# Reading an antibody interface on HigA

A histidine set among leucines and alanines is the most distinctive residue at this site, where much of the surrounding surface is arginine. The target is the killer suppression protein HigA from Verrucomicrobiaceae, and the binder is an antibody Fv. The structures here are models, and every gain, loss or tie is a computed estimate rather than a measurement.

Target sequence: MLVHFRNTKIEKEFSSEKELARAYGAEQGRILMRRVTELRAARCLAHLRLLPQLRAHELTGDRQGQISITVRHPHRLILLVAHEPEPHKADGGLDWEAVTEITIFEVVDYH

Starting Fv: VH: EVQLVESGGGLVQPGGSLRLSCAASGFIDDYDQSHWVRQAPGKGLEWVASIQTDDGDASYADSVKGRFTISADTSKNTAYLQMNSLRAEDTAVYYCARLETFYLIYWGQGTLVTVSS VL: DIQMTQSPSSLSASVGDRVTITCRASQSVDTLLAWYQQKPGKAPKLLIYSYDTLQSGVPSRFSGSRSGTDFTLTISSLQPEDFATYYCQQLGIYSVTFGQGTKVEIK

The predicted pose of the binder on its target:
């Protein structure tokens, strides 16, 4: 998929494994680099479901429309759909097969 | 760089059991999948089993369901394949491999299992 | 389950020849097809991922393409080190599926 970044701070943090390690620590940085590689290798969002360990899913409530994937516990990597308009199926749900661009939004601690 | 080394192969009679080990070294992501892929002499590659090392979820080829069990010990960075009720058609070189991204990138050298009476 | 039908099962070619290997998926599986090279006594090595993207260190004479459920590996000018067996691979839900393999031999 085409990978965008929320802002210049996030883009700099994700620019190398070294910068990721500086921002998030060595182990989380290596995992985050792996996740970016996975996001780039996938052709659409639906492909992430082939990696069940990512536990990729849509968020609800205040984060509705955002996507969460697993990084080093207890954190998650939050993604936005980078399409205007967002692709939806006939039932109104997000069409994961049609999502080909995403934005790396943030790394958050989810309890 | 990840390095994988298989062990535990050998000669066994039909109905016997073997336990294969796959020791990993280098960077290990606990969220990676460990896989076993076998190759009978002169034949193609056949996927056997996988395990997700974070939660222990396992999957098996139909040809081995109920006879083989895949497991992992994260404290030792080692995956295992317990093979029970072995048959002649299980004779193969058994490779361990790691799924990185969507593809089997790291492979061991293979260990030979021969099932013969 | 996704079935992969690979053809031909073997071929003979000379150094410098253009070689084409085809892999057909039983279902419309999108873009996650991989190609592996295996030499005798060695583990398989990833050549191409996402059907058309070369793995790092793979020579540019290797290329991949797709037409519907048909995927093609092409070697534009065969070299001595390319005599090997080639496999296509798909990632399924909880599983991996390989083609039967194509052995490329010296003519």
């Amino acid at each position: 998929m085409l990978v965008h970044f929320r802002n210049t701070k996030i883009e700099k943090e994700f620019s190398s494994e070294k910068e990721l390690a500086r921002a998030y620590g060595a182990e989380q940085g290596r995992i985050l680099m792996r996740r970016v590689t996975e996001l780039r290798a996938a052709r659409c969002l639906a492909h992430l479901r082939l990696l069940p360990q990512l536990r990729a899913h849509e968020l609800t409530g205040d984060r509705q429309g955002q996507i969460s994937i697993t990084v080093r516990h207890p954190h998650r990597l939050i993604l936005l759909v980078a399409h205007e308009p967002e692709p939806h199926k006939a039932d109104g749900g997000l069409d994961w097969e049609a999502v080909t661009e995403i934005t790396i939004f943030e790394v958050v601690d989810y309890h | 760089e990840v390095q994988l080394v298989e062990s535990g192969g050998g000669l066994v009679q039909p109905g016997g059991s073997l336990r294969l080990s796959c020791a990993a070294s280098g960077f290990i992501d606990d969220y990676d999948q460990s896989h076993w892929v076998r190759q009978a002499p002169g034949k193609g590659l056949e996927w056997v089993a996988s395990i997700q090392t974070d939660d222990g979820d396992a999957s098996y080829a139909d040809s081995v369901k109920g006879r083989f069990t895949i497991s992992a010990d994260t404290s030792k960075n080692t995956a295992y394949l317990q093979m029970n009720s072995l048959r002649a058609e299980d004779t193969a070189v058994y490779y361990c491999a790691r799924l990185e991204t969507f593809y089997l990138i790291y492979w061991g050298q293979g260990t030979l299992v021969t099932v013969s009476s | 389950d996704i079935q992969m039908t690979q053809s031909p099962s073997s071929l003979s070619a000379s150094v410098g020849d253009r070689v084409t290997i085809t892999c057909r998926a039983s279902q419309s599986v999108d873009t996650l097809l991989a190609w592996y090279q295996q030499k005798p006594g060695k583990a398989p090595k990833l050549l191409i991922y996402s059907y058309d993207t070369l793995q790092s260190g793979v020579p540019s004479r290797f290329s991949g393409s797709r037409s519907g459920t048909d995927f093609t590996l092409t070697i534009s000018s065969l070299q001595p080190e390319d005599f090997a067996t080639y496999y296509c691979q798909q990632l399924g839900i909880y599983s991996v599926t390989f083609g039967q393999g194509t052995k490329v031999e010296i003519k």

H: and L: mark the binder's heavy and light chains, and unprefixed residues belong to the target. Numbering runs sequentially along each chain. Each mutant is built on the current lead and compared with it.

## The light chain and CDR-H3 around His47

The mutant combining L:Asp30 to His and L:Ile93 to Arg is predicted to bind more strongly than the starting Fv. In CDR-L1, the aspartate only grazes His47, whereas histidine rests against both His47 and Leu50. In CDR-L3, the isoleucine hardly reaches Leu50, while the longer arginine hydrogen-bonds to the Arg49 backbone and lies against Pro52. Both positions engage more closely, so either could be responsible. This becomes the current lead.

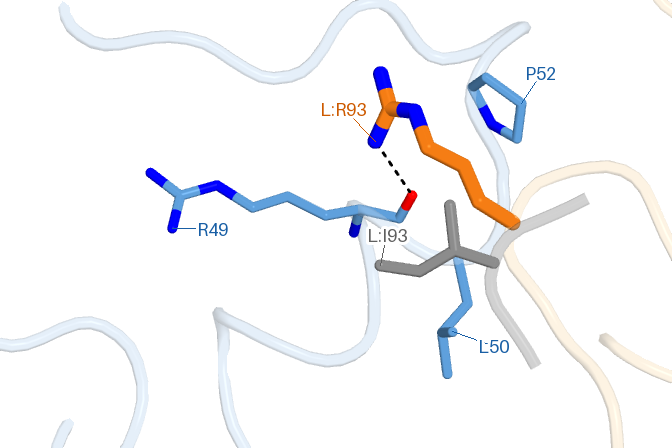
L:Ile93 to Arg beside Arg49, Leu50 and Pro52, with the old side chain in gray, the new one in orange and target residues in blue. Here and below, any dashes link polar atoms that lie close in one sampled model; only those that persist from model to model count as bonds in the text.

Changing H:Thr101 to Ala, L:Val29 to Ser and L:His30 to Asn together seems to help predicted binding. In CDR-H3, alanine keeps the threonine's contact with Glu38, and neither residue at L:29 touches the target steadily. L:Asn30 trades the histidine's packing for a hydrogen bond from its own backbone to His47. Nearby, L:Ser50 and L:Tyr51 gain hydrogen bonds to Arg43, although H:Glu100 loses its packing against Arg34. The credit cannot be divided, and all three substitutions carry forward.

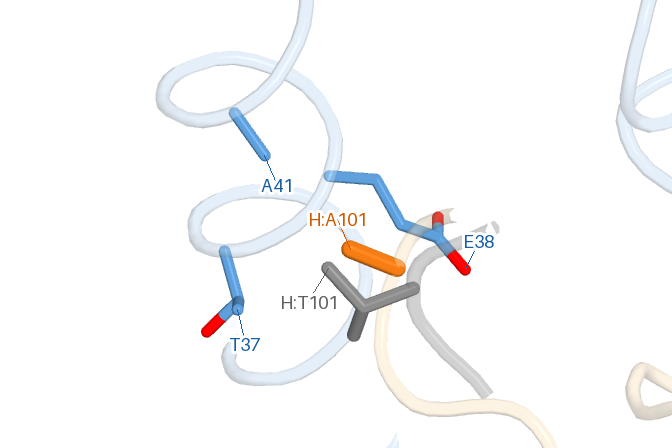
H:Thr101 to Ala, with Thr37, Glu38 and Ala41.

According to the prediction, H:Asp54 to Ile with H:Phe102 to Met makes the binder much worse at holding the target. Isoleucine gives up the CDR-H2 salt bridge to Arg55. The phenylalanine in CDR-H3 sits among Glu38, Ala41, Ala42, His47, Leu50 and Leu51; methionine reaches Leu48 but lets go of Glu38, Ala41 and Leu50. A flexible chain plausibly fills this largely nonpolar patch less well than a flat ring, though the two substitutions are confounded.

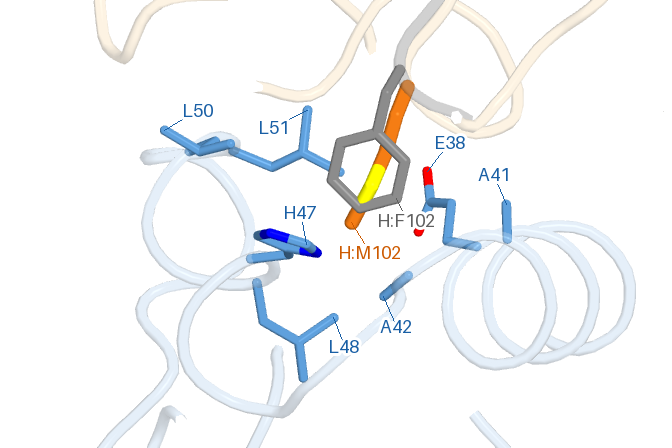
H:Phe102 to Met among Glu38, Ala41, Ala42, His47, Leu48, Leu50 and Leu51.

## Arg43, Arg55 and the patch under CDR-H3

With H:Asp54 to Gln and L:Tyr51 to Arg, predicted binding holds steady. Glutamine loses the Arg55 salt bridge. In CDR-L2, arginine still lies along Arg43 but replaces the tyrosine's hydrogen bond with a close approach of like charges. L:Leu32 picks up Arg43 and L:Ser50 shifts its hydrogen bond to the Ala41 backbone, which may compensate. The lead is unchanged.

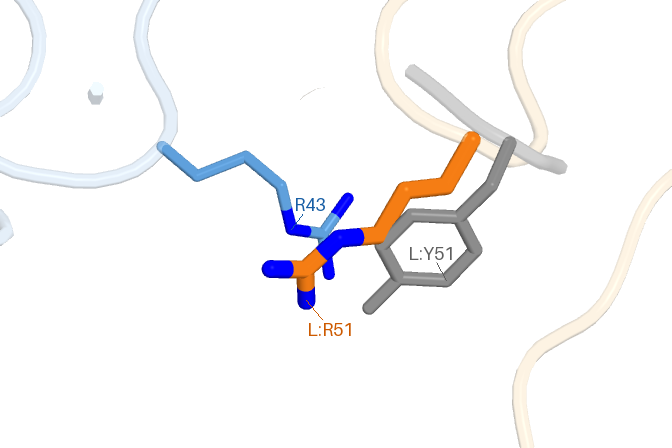
L:Tyr51 to Arg next to Arg43.

The combination of H:Phe102 to Trp, L:Asn30 to Ala and L:Tyr51 to Phe appears to impair predicted binding severely. The model cannot place this Fv reliably, so there are no new contacts to interpret. Tryptophan may be too bulky for the phenylalanine's niche, and L:Phe51 lacks the hydroxyl for bonding to Arg43, but neither idea is tested alone.

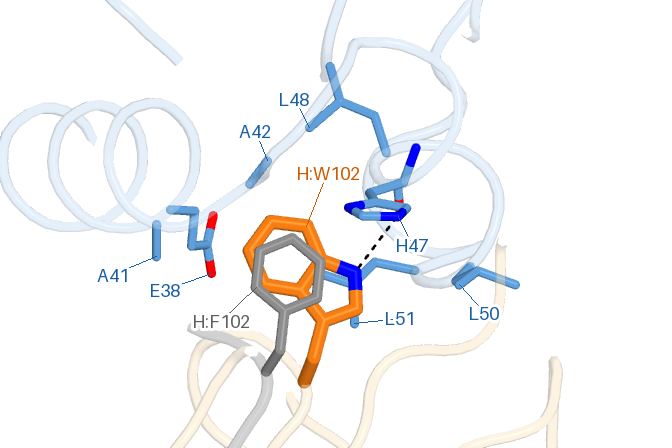
H:Phe102 to Trp, with Glu38, Ala41, Ala42, His47, Leu48, Leu50 and Leu51.

Set H:Phe102 to Leu plus L:Asp52 to Trp against the current lead, and the predicted advantage goes to the lead. Leucine keeps Ala41, Ala42 and Leu51 but falls short of Glu38, His47 and Leu50. Tryptophan leans on Arg43 without replacing the aspartate's salt bridge, and the hydrogen bonds from L:Ser50 and L:Tyr51 to that arginine's side chain disappear. Poorer filling and lost polar pairing are both reasonable explanations.

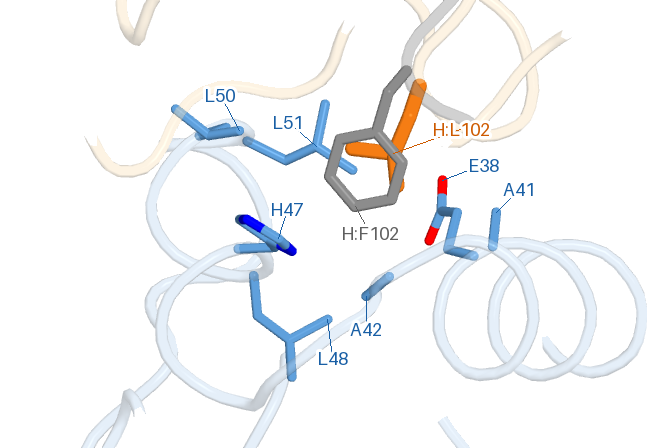
H:Phe102 to Leu, with Glu38, Ala41, Ala42, His47, Leu48, Leu50 and Leu51.

The H:Asp55 to Ser mutant is expected to bind about as strongly as the lead. Serine makes no lasting contact, and neighboring H:Asp54 loses its salt bridge too, leaving Arg55 without either acidic partner. These ion pairs seem to contribute little, perhaps because water competes well for the charges. The lead keeps its aspartate.

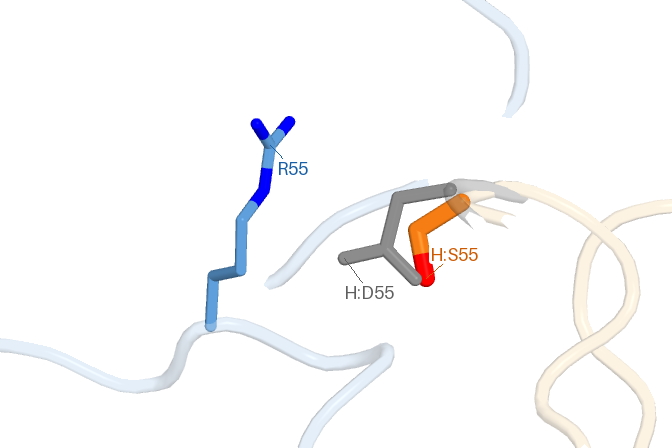
H:Asp55 to Ser near Arg55.

## The Arg49 to Gln53 stretch and its neighbors

Pairing H:Ala101 to His with L:Arg93 to Leu seems to hurt predicted binding badly. Histidine adds Thr37 to the existing Glu38 contact. Leucine stays against Pro52, but its hydrocarbon side chain cannot donate a hydrogen bond to the Arg49 backbone. That loss is one candidate cause, and crowding of the target helix by histidine is another.

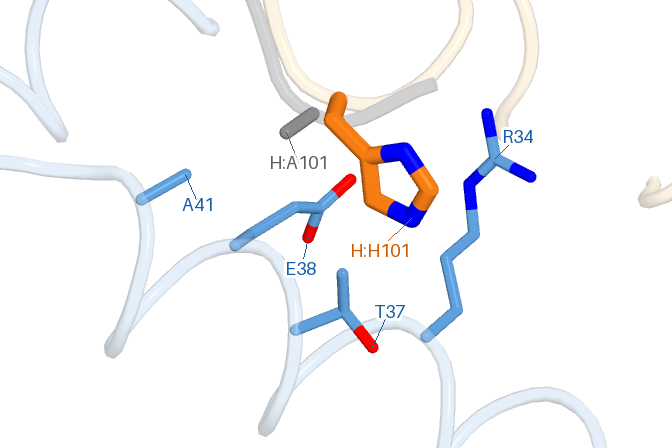
H:Ala101 to His, with Arg34, Thr37, Glu38 and Ala41.

The prediction has H:Asp54 to Phe, H:Leu99 to Val and L:Arg93 to Tyr together making the binder far worse at holding the target. Phenylalanine exchanges the Arg55 salt bridge for contact with Gln53, while valine in CDR-H3 is as peripheral as the leucine it replaces. Tyrosine rests on Arg49 but loses both the hydrogen bond to its backbone and the Pro52 contact. Position L:93 is again a suspect, though it is not isolated.

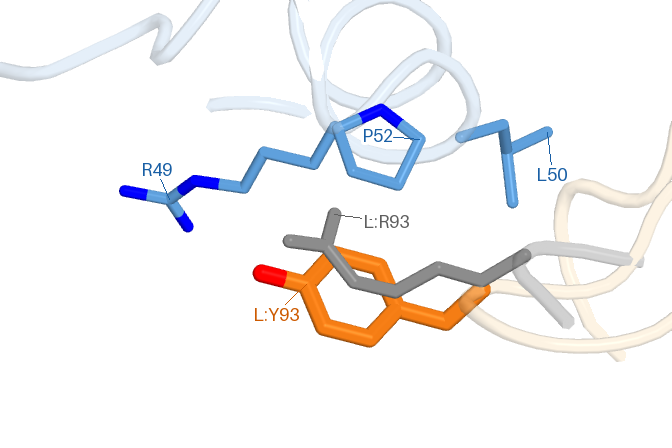
L:Arg93 to Tyr beside Arg49, Leu50 and Pro52.

With H:Tyr31 to Met, H:Gln52 to Phe and L:Leu32 to Gln, modelled binding weakens. The CDR-H1 tyrosine nestles against Ile31, Thr70, Val71 and Arg72 and hydrogen-bonds to the backbone of Val71 and His73; methionine only skims this area. H:Phe52 touches Pro52 and Gln53 but drops the glutamine's hydrogen bond to the Gln53 backbone. L:Gln32 adds hydrogen bonds to His47 and the Ala41 backbone, which apparently cannot offset the losses.

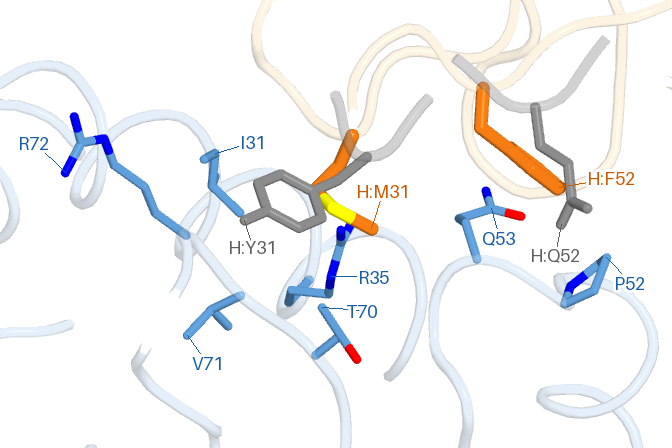
H:Tyr31 to Met and H:Gln52 to Phe, with Ile31, Arg35, Pro52, Gln53, Thr70, Val71 and Arg72.

On its own, L:Arg93 to Thr appears to impair computed binding. Threonine only brushes Arg49, Leu50 and Pro52, losing the arginine's hydrogen bond and its close fit against the proline. This single substitution gives direct support for keeping arginine. Polarity alone seems insufficient without the length to reach the target's backbone.

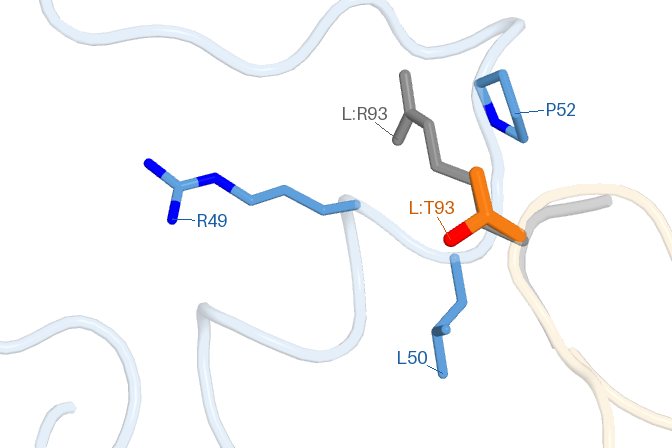
L:Arg93 to Thr beside Arg49, Leu50 and Pro52.

Comparing L:Asn30 to His plus L:Arg93 to Leu with the lead, the prediction favors the lead. Histidine loses the backbone-mediated bond to His47 and now sits loosely by His47 and Leu50. Leucine again keeps Pro52 without bonding to Arg49, suggesting that nonpolar contact alone is inadequate. The drop is smaller than when this leucine accompanies H:His101, hinting that the latter has a cost of its own.

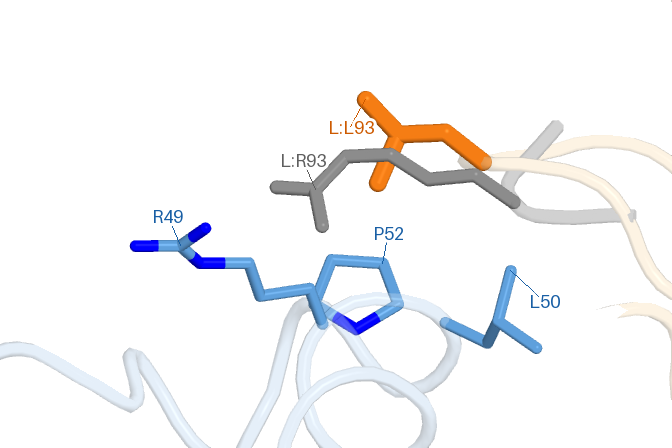
L:Arg93 to Leu beside Arg49, Leu50 and Pro52.

## CDR-H1 and the charged edges

The H:Tyr31 to Ser mutant is predicted to bind less strongly. Serine hydrogen-bonds to Arg35 and engages Gln53, but abandons the tyrosine's contacts with Ile31 and the Thr70 to His73 segment. H:Asp55 also loses its salt bridge. Since serine has a hydroxyl too, the tyrosine's value likely lies in a ring that both fills space and carries its hydroxyl to the target backbone.

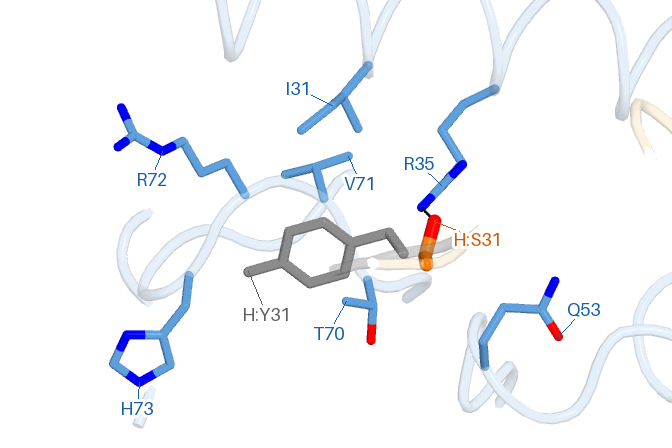
H:Tyr31 to Ser, with Ile31, Arg35, Gln53, Thr70, Val71, Arg72 and His73.

Making L:Ser50 to Gly, L:Asp52 to Pro and L:Gly92 to Phe together seems to hurt modelled binding greatly. The serine's hydrogen bonds and the aspartate's salt bridge to Arg43 vanish, leaving only glancing contact at those positions. In CDR-L3, phenylalanine gets no better purchase on Leu50 than glycine does. Stripping Arg43 of these partners is a plausible cause, but changes involving glycine and proline may also distort the loops.

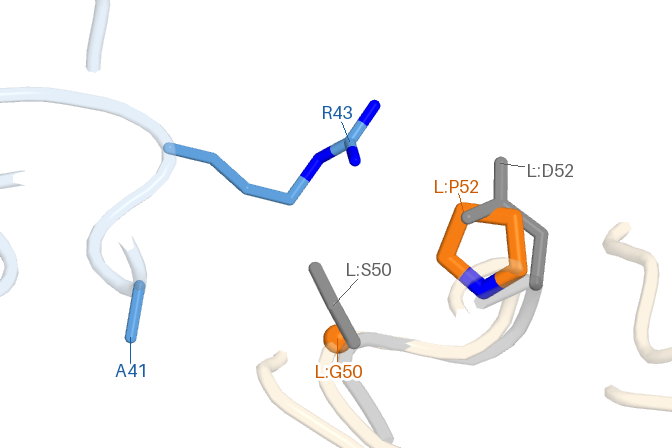
L:Ser50 to Gly and L:Asp52 to Pro, with Ala41 and Arg43.

According to the prediction, H:Asp54 to Glu leaves the binder no better or worse at holding the target. Glutamate retains the charge yet makes no persistent contact, so the Arg55 salt bridge goes, as does the contact between H:Gln52 and Pro52. This again suggests that the bridge is dispensable and cannot alone explain the large drops in mutants carrying Ile or Phe here. The lead stays as it is.

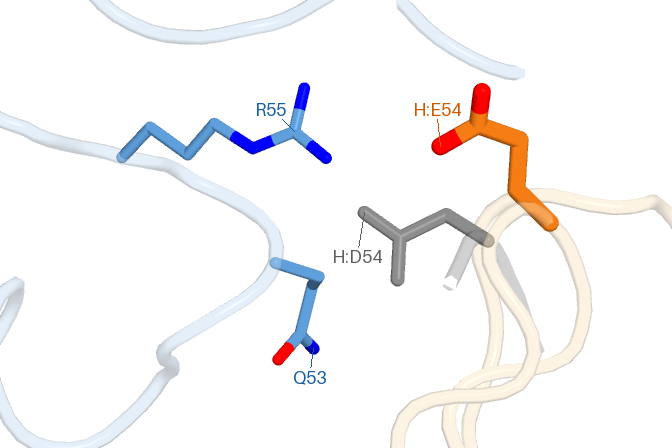
H:Asp54 to Glu near Gln53 and Arg55.

With H:Gln33 to Arg, predicted binding improves. The CDR-H1 glutamine touches and hydrogen-bonds to Gln53, whereas arginine hardly meets it, so the local contacts do not explain the gain. Elsewhere, H:Phe27 gains contact with Arg34 and H:Asp29 forms a salt bridge to Arg35, while H:Tyr31 loses Ile31 and Val71 and H:Gln52 loses Pro52. The loop may be settling differently against the helix. This mutant becomes the current lead.

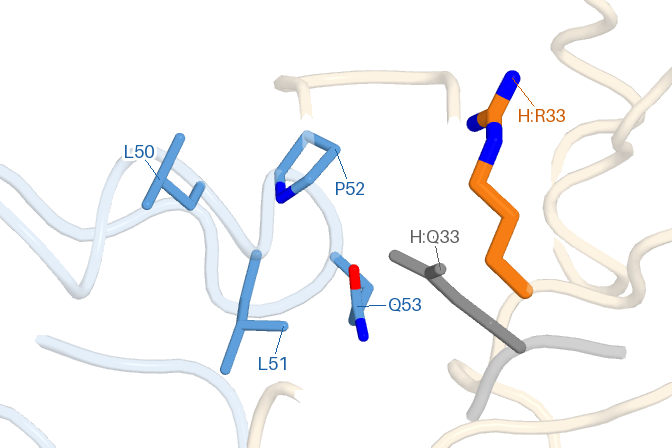
H:Gln33 to Arg, with Leu50, Leu51, Pro52 and Gln53.

H:Tyr31 to Asp appears to weaken predicted binding relative to that lead. Aspartate forms salt bridges with Arg34 and Arg35 and touches Gln53, but surrenders Thr70 and the hydrogen bond to the His73 backbone. Meanwhile, H:Asp29 loses Arg35 and H:Phe27 loses Arg34. The new acid seems to take over partners its neighbors already serve while vacating the tyrosine's place.

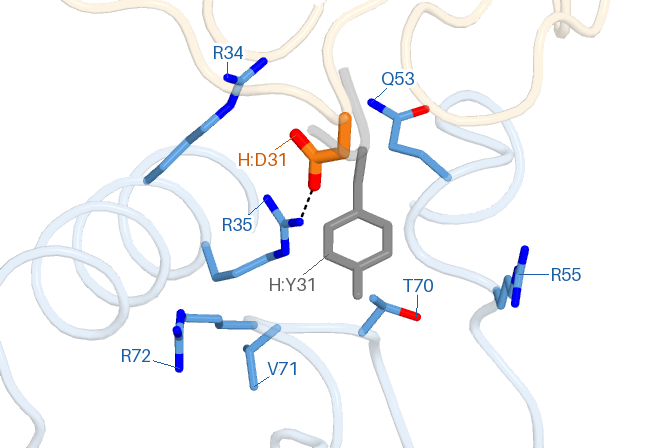
H:Tyr31 to Asp, with Arg34, Arg35, Gln53, Arg55, Thr70, Val71 and Arg72.

## What this surface asks of a binder

The best design overall is the lead carrying H:Gln33 to Arg, along with H:Thr101 to Ala, L:Val29 to Ser, L:Asp30 to Asn and L:Ile93 to Arg. It is predicted to bind far better than the starting Fv, with a confidently modelled interface.

Final Fv: VH: EVQLVESGGGLVQPGGSLRLSCAASGFIDDYDRSHWVRQAPGKGLEWVASIQTDDGDASYADSVKGRFTISADTSKNTAYLQMNSLRAEDTAVYYCARLEAFYLIYWGQGTLVTVSS VL: DIQMTQSPSSLSASVGDRVTITCRASQSSNTLLAWYQQKPGKAPKLLIYSYDTLQSGVPSRFSGSRSGTDFTLTISSLQPEDFATYYCQQLGRYSVTFGQGTKVEIK

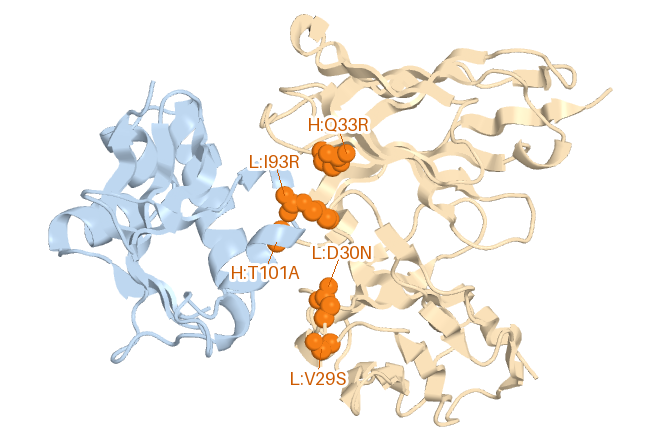
The whole final complex, with the target in pale blue, the binder in pale orange and side chains that differ from the start as orange spheres.

The predictions favor tyrosine at H:31, reaching Thr70 and the His73 backbone, and arginine at L:93, spanning Pro52 and the Arg49 backbone. Both have support from single substitutions, as does arginine at H:33, whose benefit looks indirect. On evidence from combined substitutions only, they also favor phenylalanine at H:102 in the patch around His47, a small residue at H:101, and serine at L:50 with aspartate at L:52 to meet Arg43.

The salt bridges from H:54 and H:55 to Arg55 look expendable, and adding an acid simply because arginines are near brings no predicted benefit at H:31. The models argue against shortening the side chains that reach the target backbone, replacing the H:102 ring, or removing the polar partners of Arg43 wholesale.